The target is ATP phosphoribosyltransferase from Nocardia.

Target sequence: MMRLALPKGRLAAGSARLLSLLGAPERWHERRYAFRHRQLPLEILLLKSSDIPHVVSDGGADFAVVGDEWLFERGGDLLPMTPLCWYHARICVLAPAAVADFFHLPPSSERQAWTVATPYPAIAVRGLSAFADVELRQVAGAVEAYPGRLTDLAVDCVETGATVRANNLTVVRELLHCDVRLVRARDADIDNEVARHIIAAVDACAVDSSCAYGGVSTFAGSAG

Starting minibinder: SLKERIEKREKEFNEFKEQLEYMIELNKREGNIEIAEKNKKILEESIKNTKEFIKRMIERYEKK

Predicted complex (target, then binder):
Amino acid sequence: MMRLALPKGRLAAGSARLLSLLGAPERWHERRYAFRHRQLPLEILLLKSSDIPHVVSDGGADFAVVGDEWLFERGGDLLPMTPLCWYHARICVLAPAAVADFFHLPPSSERQAWTVATPYPAIAVRGLSAFADVELRQVAGAVEAYPGRLTDLAVDCVETGATVRANNLTVVRELLHCDVRLVRARDADIDNEVARHIIAAVDACAVDSSCAYGGVSTFAGSAG
Amino acid sequence: SLKERIEKREKEFNEFKEQLEYMIELNKREGNIEIAEKNKKILEESIKNTKEFIKRMIERYEKK
């Protein structure tokens, strides 16, 4: 039984399109975490993106779709494959707009560590290592509420910047540009008939037109 | 100590650099040139800034 892990949340529309190309449309609407394909010896797992790298590394799935930010953040014993171009996201350092000039890098001034709210502690520590000492506050969400209230900065995923601007924040540094890609377990059988179906469906999604930042027009729900 | 701070900084930066270099190379081979070039620019700026940051750490220590 081959297993494919697909992301929920921001990437839900892309996951649904991939399921349709695999001949399993409409399964997305059932609020299920796992289901079997009707005709292929294939099980589908619907997971949070943040869990996917470790699920694949632990042998829970043979293939998965996941954003580059989670591959960088979580790592794992897995192999990256075809980019899907569903979105172009940035992991960015955010500051309150009123004090953004104070936080422009590289600062020469203080030895005091900056406090940083983020769901991406590894990216933040590693990416900010060029600029500052940091003290992390790991948070799951609502990161935009923290700078200027509970922390100095945030590190978060930015697509259009609309949420950033709505919260009177500005991007003071970009740390990583991200795509979404297919990944596989190191021991996955890529010559299996089901594996070839998965790869073909992913290639069909990747060949769709705008694999750039504007991929919203193809997968509007996934651009979030 | 200063030596320990520099070593920690270099280790964290080298991890970032290695991850980013791997993804730049992968994206180039797969034809995802735009993302590869954007991450290459980030890497180049980060190398420069890390060198400058470490130089400033040493200068401040020597002035104490």
């Amino acid at each position: 039984m081959m297993r494919l892990a697909l992301p929920k949340g921001r990437l839900a529309a892309g996951s649904a399109r991939l399921l349709s190309l695999l001949g399993a449309p409409e399964r997305w609407h059932e609020r299920r975490y796992a289901f079997r394909h009707r005709q292929l010896p294939l099980e589908i797992l619907l997971l949070k993106s943040s869990d996917i790298p470790h699920v694949v590394s632990d042998g829970g799935a043979d293939f998965a779709v996941v954003g580059d930010e989670w591959l960088f953040e979580r790592g794992g014993d897995l192999l990256p494959m075809t980019p899907l171009c569903w979105y172009h996201a940035r992991i960015c350092v955010l500051a309150p707009a009123a004090v953004a000039d104070f936080f422009h890098l590289p600062p020469s001034s203080e030895r005091q560590a900056w406090t940083v709210a983020t769901p991406y502690p590894a990216i933040a520590v590693r990416g900010l290592s060029a600029f500052a000492d940091v003290e992390l506050r790991q948070v799951a969400g609502a990161v935009e509420a923290y700078p200027g209230r509970l922390t100095d900065l945030a590190v978060d995923c930015v697509e259009t910047g609309a949420t950033v601007r709505a919260n009177n924040l500005t991007v003071v540094r970009e740390l990583l540009h991200c795509d979404v890609r297919l990944v596989r377990a190191r021991d996955a059988d890529i010559d299996n008939e089901v594996a070839r179906h998965i790869i073909a469906a992913v290639d069909a999604c990747a060949v769709d037109s705008s694999c750039a930042y504007g991929g919203v027009s193809t997968f509007a729900g996934s651009a979030g | 100590s200063l030596k320990e701070r520099i070593e920690k900084r270099e280790k964290e930066f080298n991890e970032f650099k290695e991850q980013l270099e791997y993804m730049i190379e992968l994206n180039k081979r797969e034809g995802n040139i735009e993302i590869a070039e954007k991450n290459k620019k980030i890497l180049e700026e980060s190398i420069k800034n890390t060198k400058e940051f470490i130089k400033r750490m040493i200068e401040r220590y020597e002035k104490k």

All structures and binding changes described here are computational predictions, not experimental observations.

## Step 1: Phe53Ile

Phe53Ile, in the binder's second helix, raises predicted affinity sharply. The phenylalanine lay against target Phe131 and Ala132; isoleucine keeps Phe131 and trades Ala132 for Pro107 and Ala130. The smaller, branched side chain probably fits better between these two target loops. This becomes the running best.

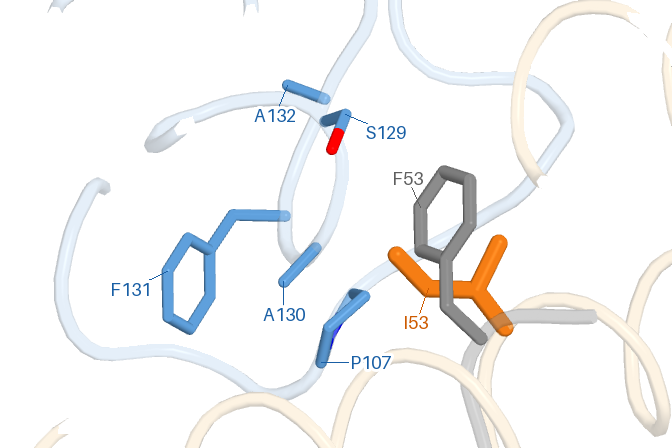
Phe53Ile, with the old side chain in gray, the new one in orange, and target residues including Pro107, Ala130 and Phe131 in blue. The close-ups each come from a single predicted structure, whose polar contacts are dashed; some don't hold up in repeat predictions, and the text doesn't count them.

## Step 2: Arg9Leu, Asn39His, Ile53Tyr, Arg60Lys

Arg9Leu in helix 1, with Asn39His, Ile53Tyr and Arg60Lys in helix 2, gives a poorer predicted binder and is dropped. Leu9 loses the salt bridge to target Asp133 and the hydrogen bond to the backbone of target Ser129. Tyr53 keeps target Pro107 but leaves Ala130 and Phe131. Either loss could matter. His39 preserves the backbone bond to target His177, while Lys60 only grazes the target.

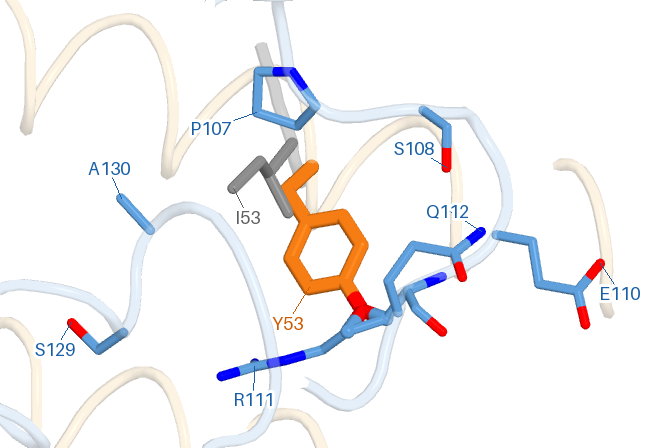
Ile53Tyr near target Pro107, Ser129 and Ala130.

## Step 3: Arg5His, Gln19Gly, Ile35Lys, Arg60Asp

With Arg5His, Gln19Gly, Ile35Lys and Arg60Asp, the design ranks higher, and all four join the running best. In helix 2, Ile35 simply rested on target His88 and His177, whereas lysine hydrogen-bonds to target His88 and the Cys178 backbone and pairs with Asp179. Asp60 gains a hydrogen bond to target Ser109, and His5 in helix 1 gains one to target Arg111. Together these seem to outweigh losing Gln19's bonds to target Phe72 and Arg126.

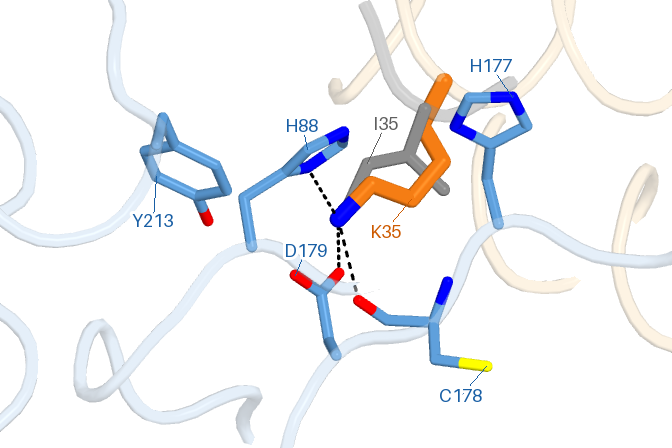
Ile35Lys beside target His88, His177, Cys178 and Asp179.

## Step 4: Glu52Leu

Glu52Leu leaves predicted affinity about the same and is not kept. Neither side chain at this helix 2 position makes lasting contact with the target.

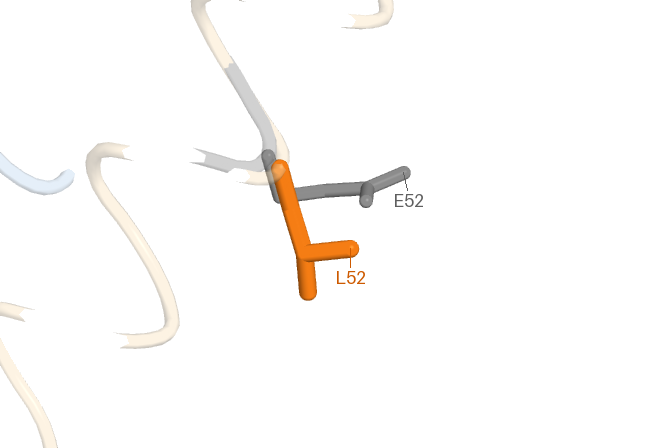
Glu52Leu, with no target residue near enough to draw.

## Step 5: Phe16Asp, Leu20His, Tyr22His, Arg56Leu

Predicted affinity falls steeply with Phe16Asp, Leu20His, Tyr22His and Arg56Leu, so the running best stays. The variant cannot be placed reliably on the target, leaving only the old contacts to reason from. In helix 1, Phe16 sat among target Phe72, Arg126, Gly127 and Leu175, with Leu20 at the edge of that patch, and Tyr22 lay on target Pro80. Arg56 in helix 2 was marginal. Putting a charge where Phe16's ring sat is a plausible cause, though it is not isolated here.

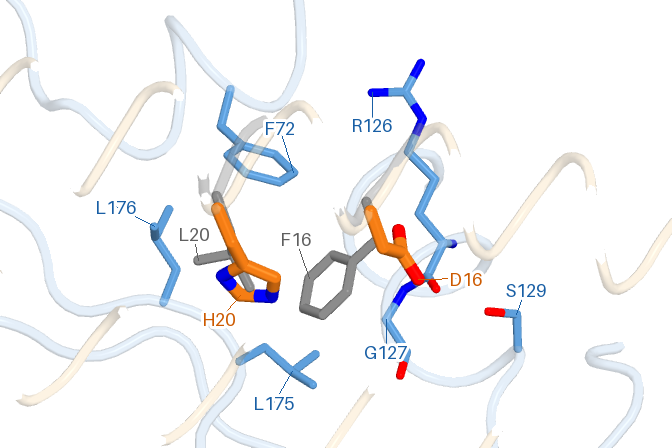
Phe16Asp and Leu20His laid onto the earlier design's pose, near target Phe72, Arg126 and Leu175.

## Step 6: Leu2Met, Phe13His, Met23Ile, Lys35Asn

The combination of Leu2Met, Phe13His, Met23Ile and Lys35Asn ranks about level and is set aside. In helix 1, Met2 only brushes the target, His13 bonds through its backbone to target Ser129, and Ile23 keeps methionine's contacts with target Asp68 and Leu176. Asn35 gives up the lysine's polar network, which suggests that network is either dispensable or compensated for here.

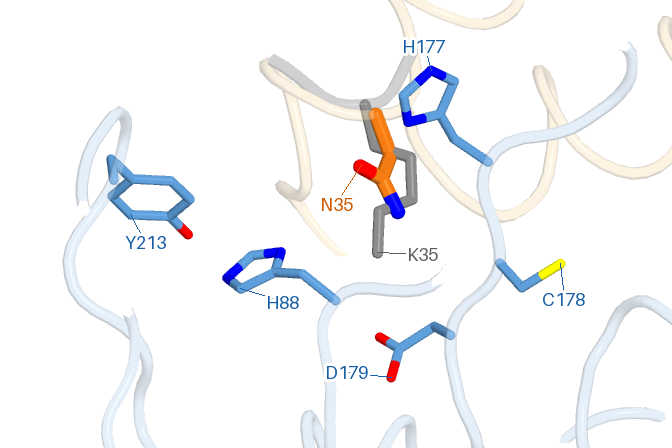
Lys35Asn near target His88, His177 and Asp179.

## Step 7: Arg9Glu

On its own, Arg9Glu in helix 1 is expected to reduce affinity, so Arg9 stays. The arginine formed a salt bridge with target Asp133, and glutamate puts a like charge beside it. New bonds to target Arg111 and the Ala130 backbone apparently fail to make up for turning attraction into repulsion.

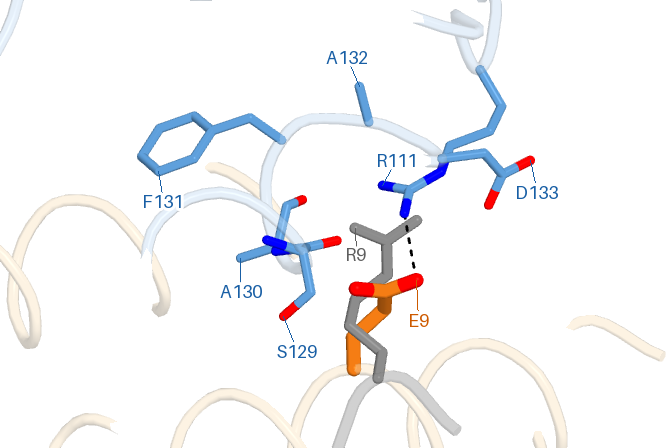
Arg9Glu with target Arg111, Ser129 and Asp133.

## Step 8: Leu2Phe

Leu2Phe makes little difference to predicted affinity and is not adopted. At the very start of helix 1, neither residue engages the target consistently.

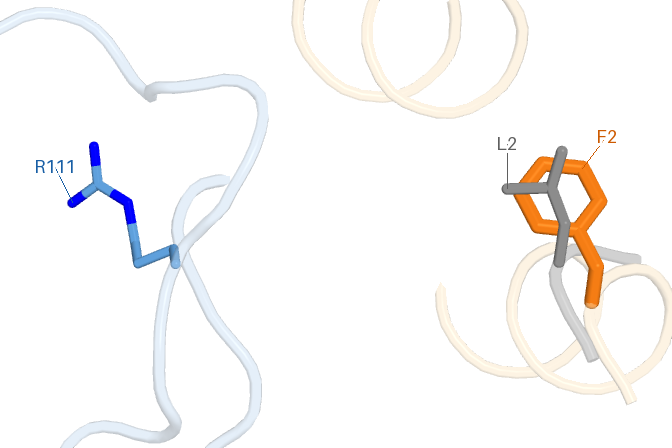
Leu2Phe near target Arg111.

## Step 9: Phe16Val

Phe16Val produces a far poorer predicted binder and is discarded. Valine still touches target Arg126 but no longer reaches Phe72, Gly127 or Leu175. Hydrophobicity alone seems insufficient at this helix 1 position: spanning the patch probably takes the length and broad face of a ring.

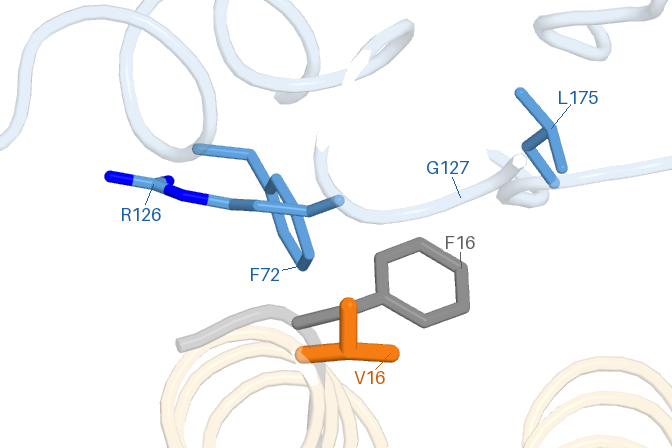
Phe16Val among target Phe72, Arg126, Gly127 and Leu175.

## Step 10: Leu2Tyr, Glu12Lys, Glu30Leu, Lys35Arg

A variant carrying Leu2Tyr, Glu12Lys, Glu30Leu and Lys35Arg ranks lower, leaving the running best in place. Leu30, at the end of helix 1, loses the salt bridge to target Arg181. Arg35 keeps the bonds to target His88 and Asp179 but not the one to the Cys178 backbone. Lys12 retains target Val125 and adds Ser129, although it brings positive charge toward target Arg126, and Tyr2 stays clear. The cost cannot be pinned on one mutation.

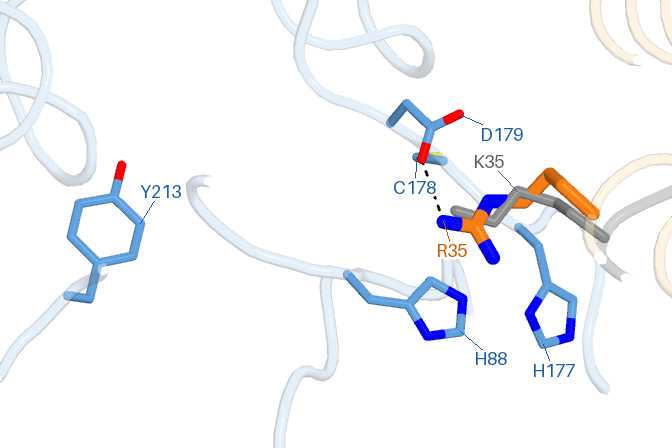
Lys35Arg beside target His88, Cys178 and Asp179.

## Step 11: Arg9Gln, Glu15Asp, Tyr22Leu, Asp60Leu

Together, Arg9Gln, Glu15Asp, Tyr22Leu and Asp60Leu are expected to reduce affinity greatly, and none is kept. Gln9 holds the backbone bond to target Ser129 but, being neutral, loses the salt bridge to Asp133. Leu22 comes away from target Pro80, and Leu60 from target Ser109. Asp15 still pairs with target Arg126, so the other three mutations are the likelier causes.

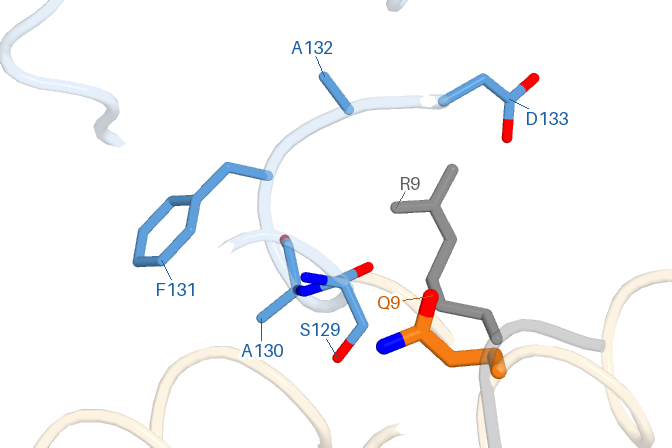
Arg9Gln near target Ser129 and Asp133.

## Step 12: Glu12Gly, Phe13Ala, Met23Gln, Asn49Asp

Predicted affinity holds roughly steady with Glu12Gly, Phe13Ala, Met23Gln and Asn49Asp, and the running best is unchanged. In helix 1, Gly12 loses target Val125, Ala13 replaces a ring that was hardly engaged, and Gln23 adds a hydrogen bond to target Asp68. Asp49 in helix 2 gains a salt bridge to target Arg173, while binder Glu15 loses its bridge to target Arg126. The gains and losses may cancel.

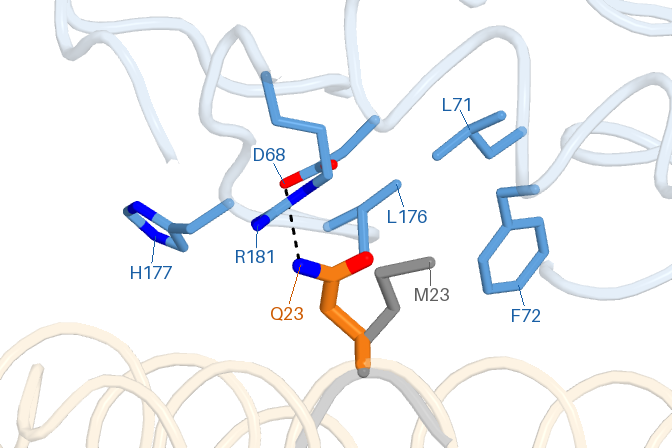
Met23Gln with target Asp68, Phe72 and Leu176.

## Step 13: Glu15Arg

Glu15Arg ranks about the same and is not carried forward. This helix 1 side chain still lies against target Arg126, but a salt bridge becomes a pair of like charges. The bridge therefore seems to contribute little, perhaps because water screens it.

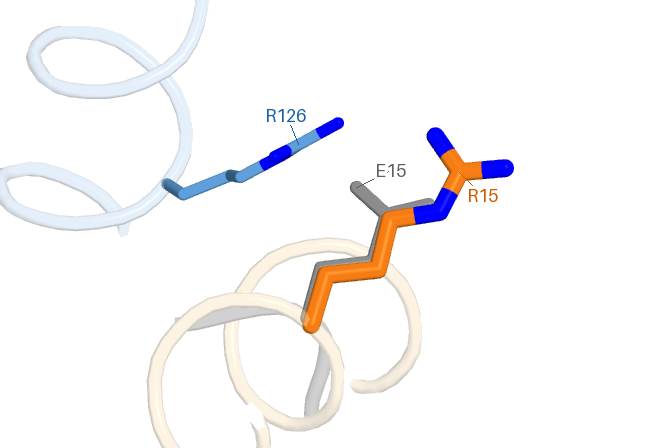
Glu15Arg beside target Arg126.

## Step 14: Phe16Tyr

Phe16Tyr gives a comparable predicted binder, so Phe16 remains. Tyrosine keeps the ring contacts with target Phe72, Arg126, Gly127 and Leu175, and adds a hydrogen bond to the Leu175 backbone for no evident benefit. Set beside the valine result, this points to the ring as the useful feature.

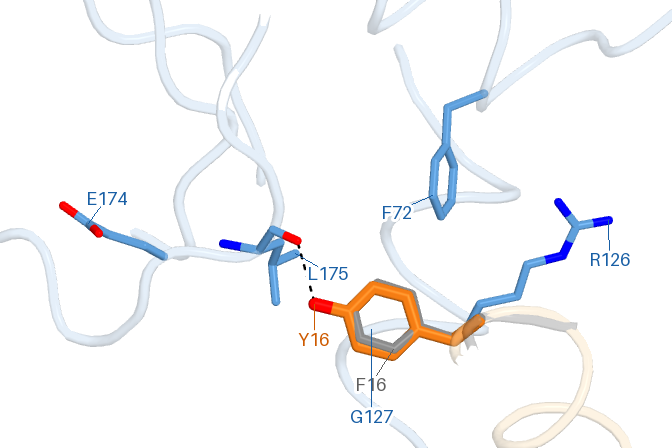
Phe16Tyr among target Phe72, Arg126, Gly127 and Leu175.

## Step 15: Arg9Thr, Glu12Leu, Glu52Leu, Ile53Arg

With Arg9Thr, Glu12Leu, Glu52Leu and Ile53Arg, predicted affinity rises, giving a new running best. Thr9 surrenders the bonds to target Asp133 and the Ser129 backbone, but Arg53 takes over both from helix 2 while lying along target Pro107, Ala130, Phe131 and Ala132. That handover may explain why losing Arg9 is tolerated here.

Leu12 extends its position's contact from target Val125 to Arg126 and Ser129 as well. Leu52, which made no difference alone, now meets target Pro107. Any of these changes could share in the gain.

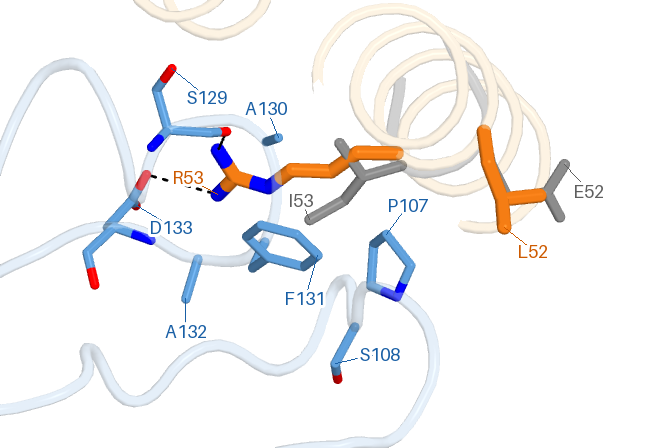
Ile53Arg and Glu52Leu with target Pro107, Ser129, Phe131 and Asp133.

## The final design and what the target favors

The best design combines steps 1, 3 and 15 and is a far better predicted binder than the start, with a confidently modelled interface.

Final sequence: SLKEHIEKTEKLFNEFKEGLEYMIELNKREGNIEKAEKNKKILEESIKNTKLRIKRMIEDYEKK

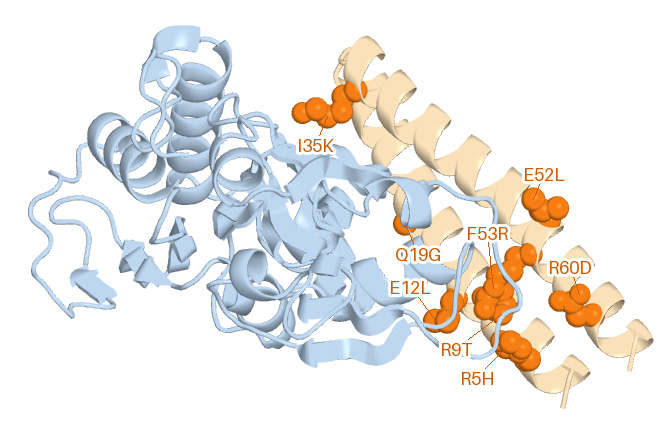
The final complex, with the target in pale blue, the binder in pale orange, and side chains that differ from the start as orange spheres.

The predictions most clearly favor an aromatic ring, Phe or Tyr, at binder position 16, spanning target Phe72, Arg126, Gly127 and Leu175. At position 53, between target Pro107 and Phe131, they prefer Ile to Phe, and the best design uses Arg. They also favor a positive partner for target Asp133, supplied by arginine at either 9 or 53.

Support is less direct for binder Leu12 on target Val125, Tyr22 on target Pro80, Glu30 pairing with target Arg181, Leu52 on target Pro107 and Asp60 bonding to target Ser109, since it comes from grouped mutations. Lys35 is well connected but appears replaceable, and positions 2 and 15 tolerate the single mutations tried.

The predictions argue against a small side chain at 16, and probably a charged one, against an acid at 9, and against removing Arg9 without giving target Asp133 another positive partner.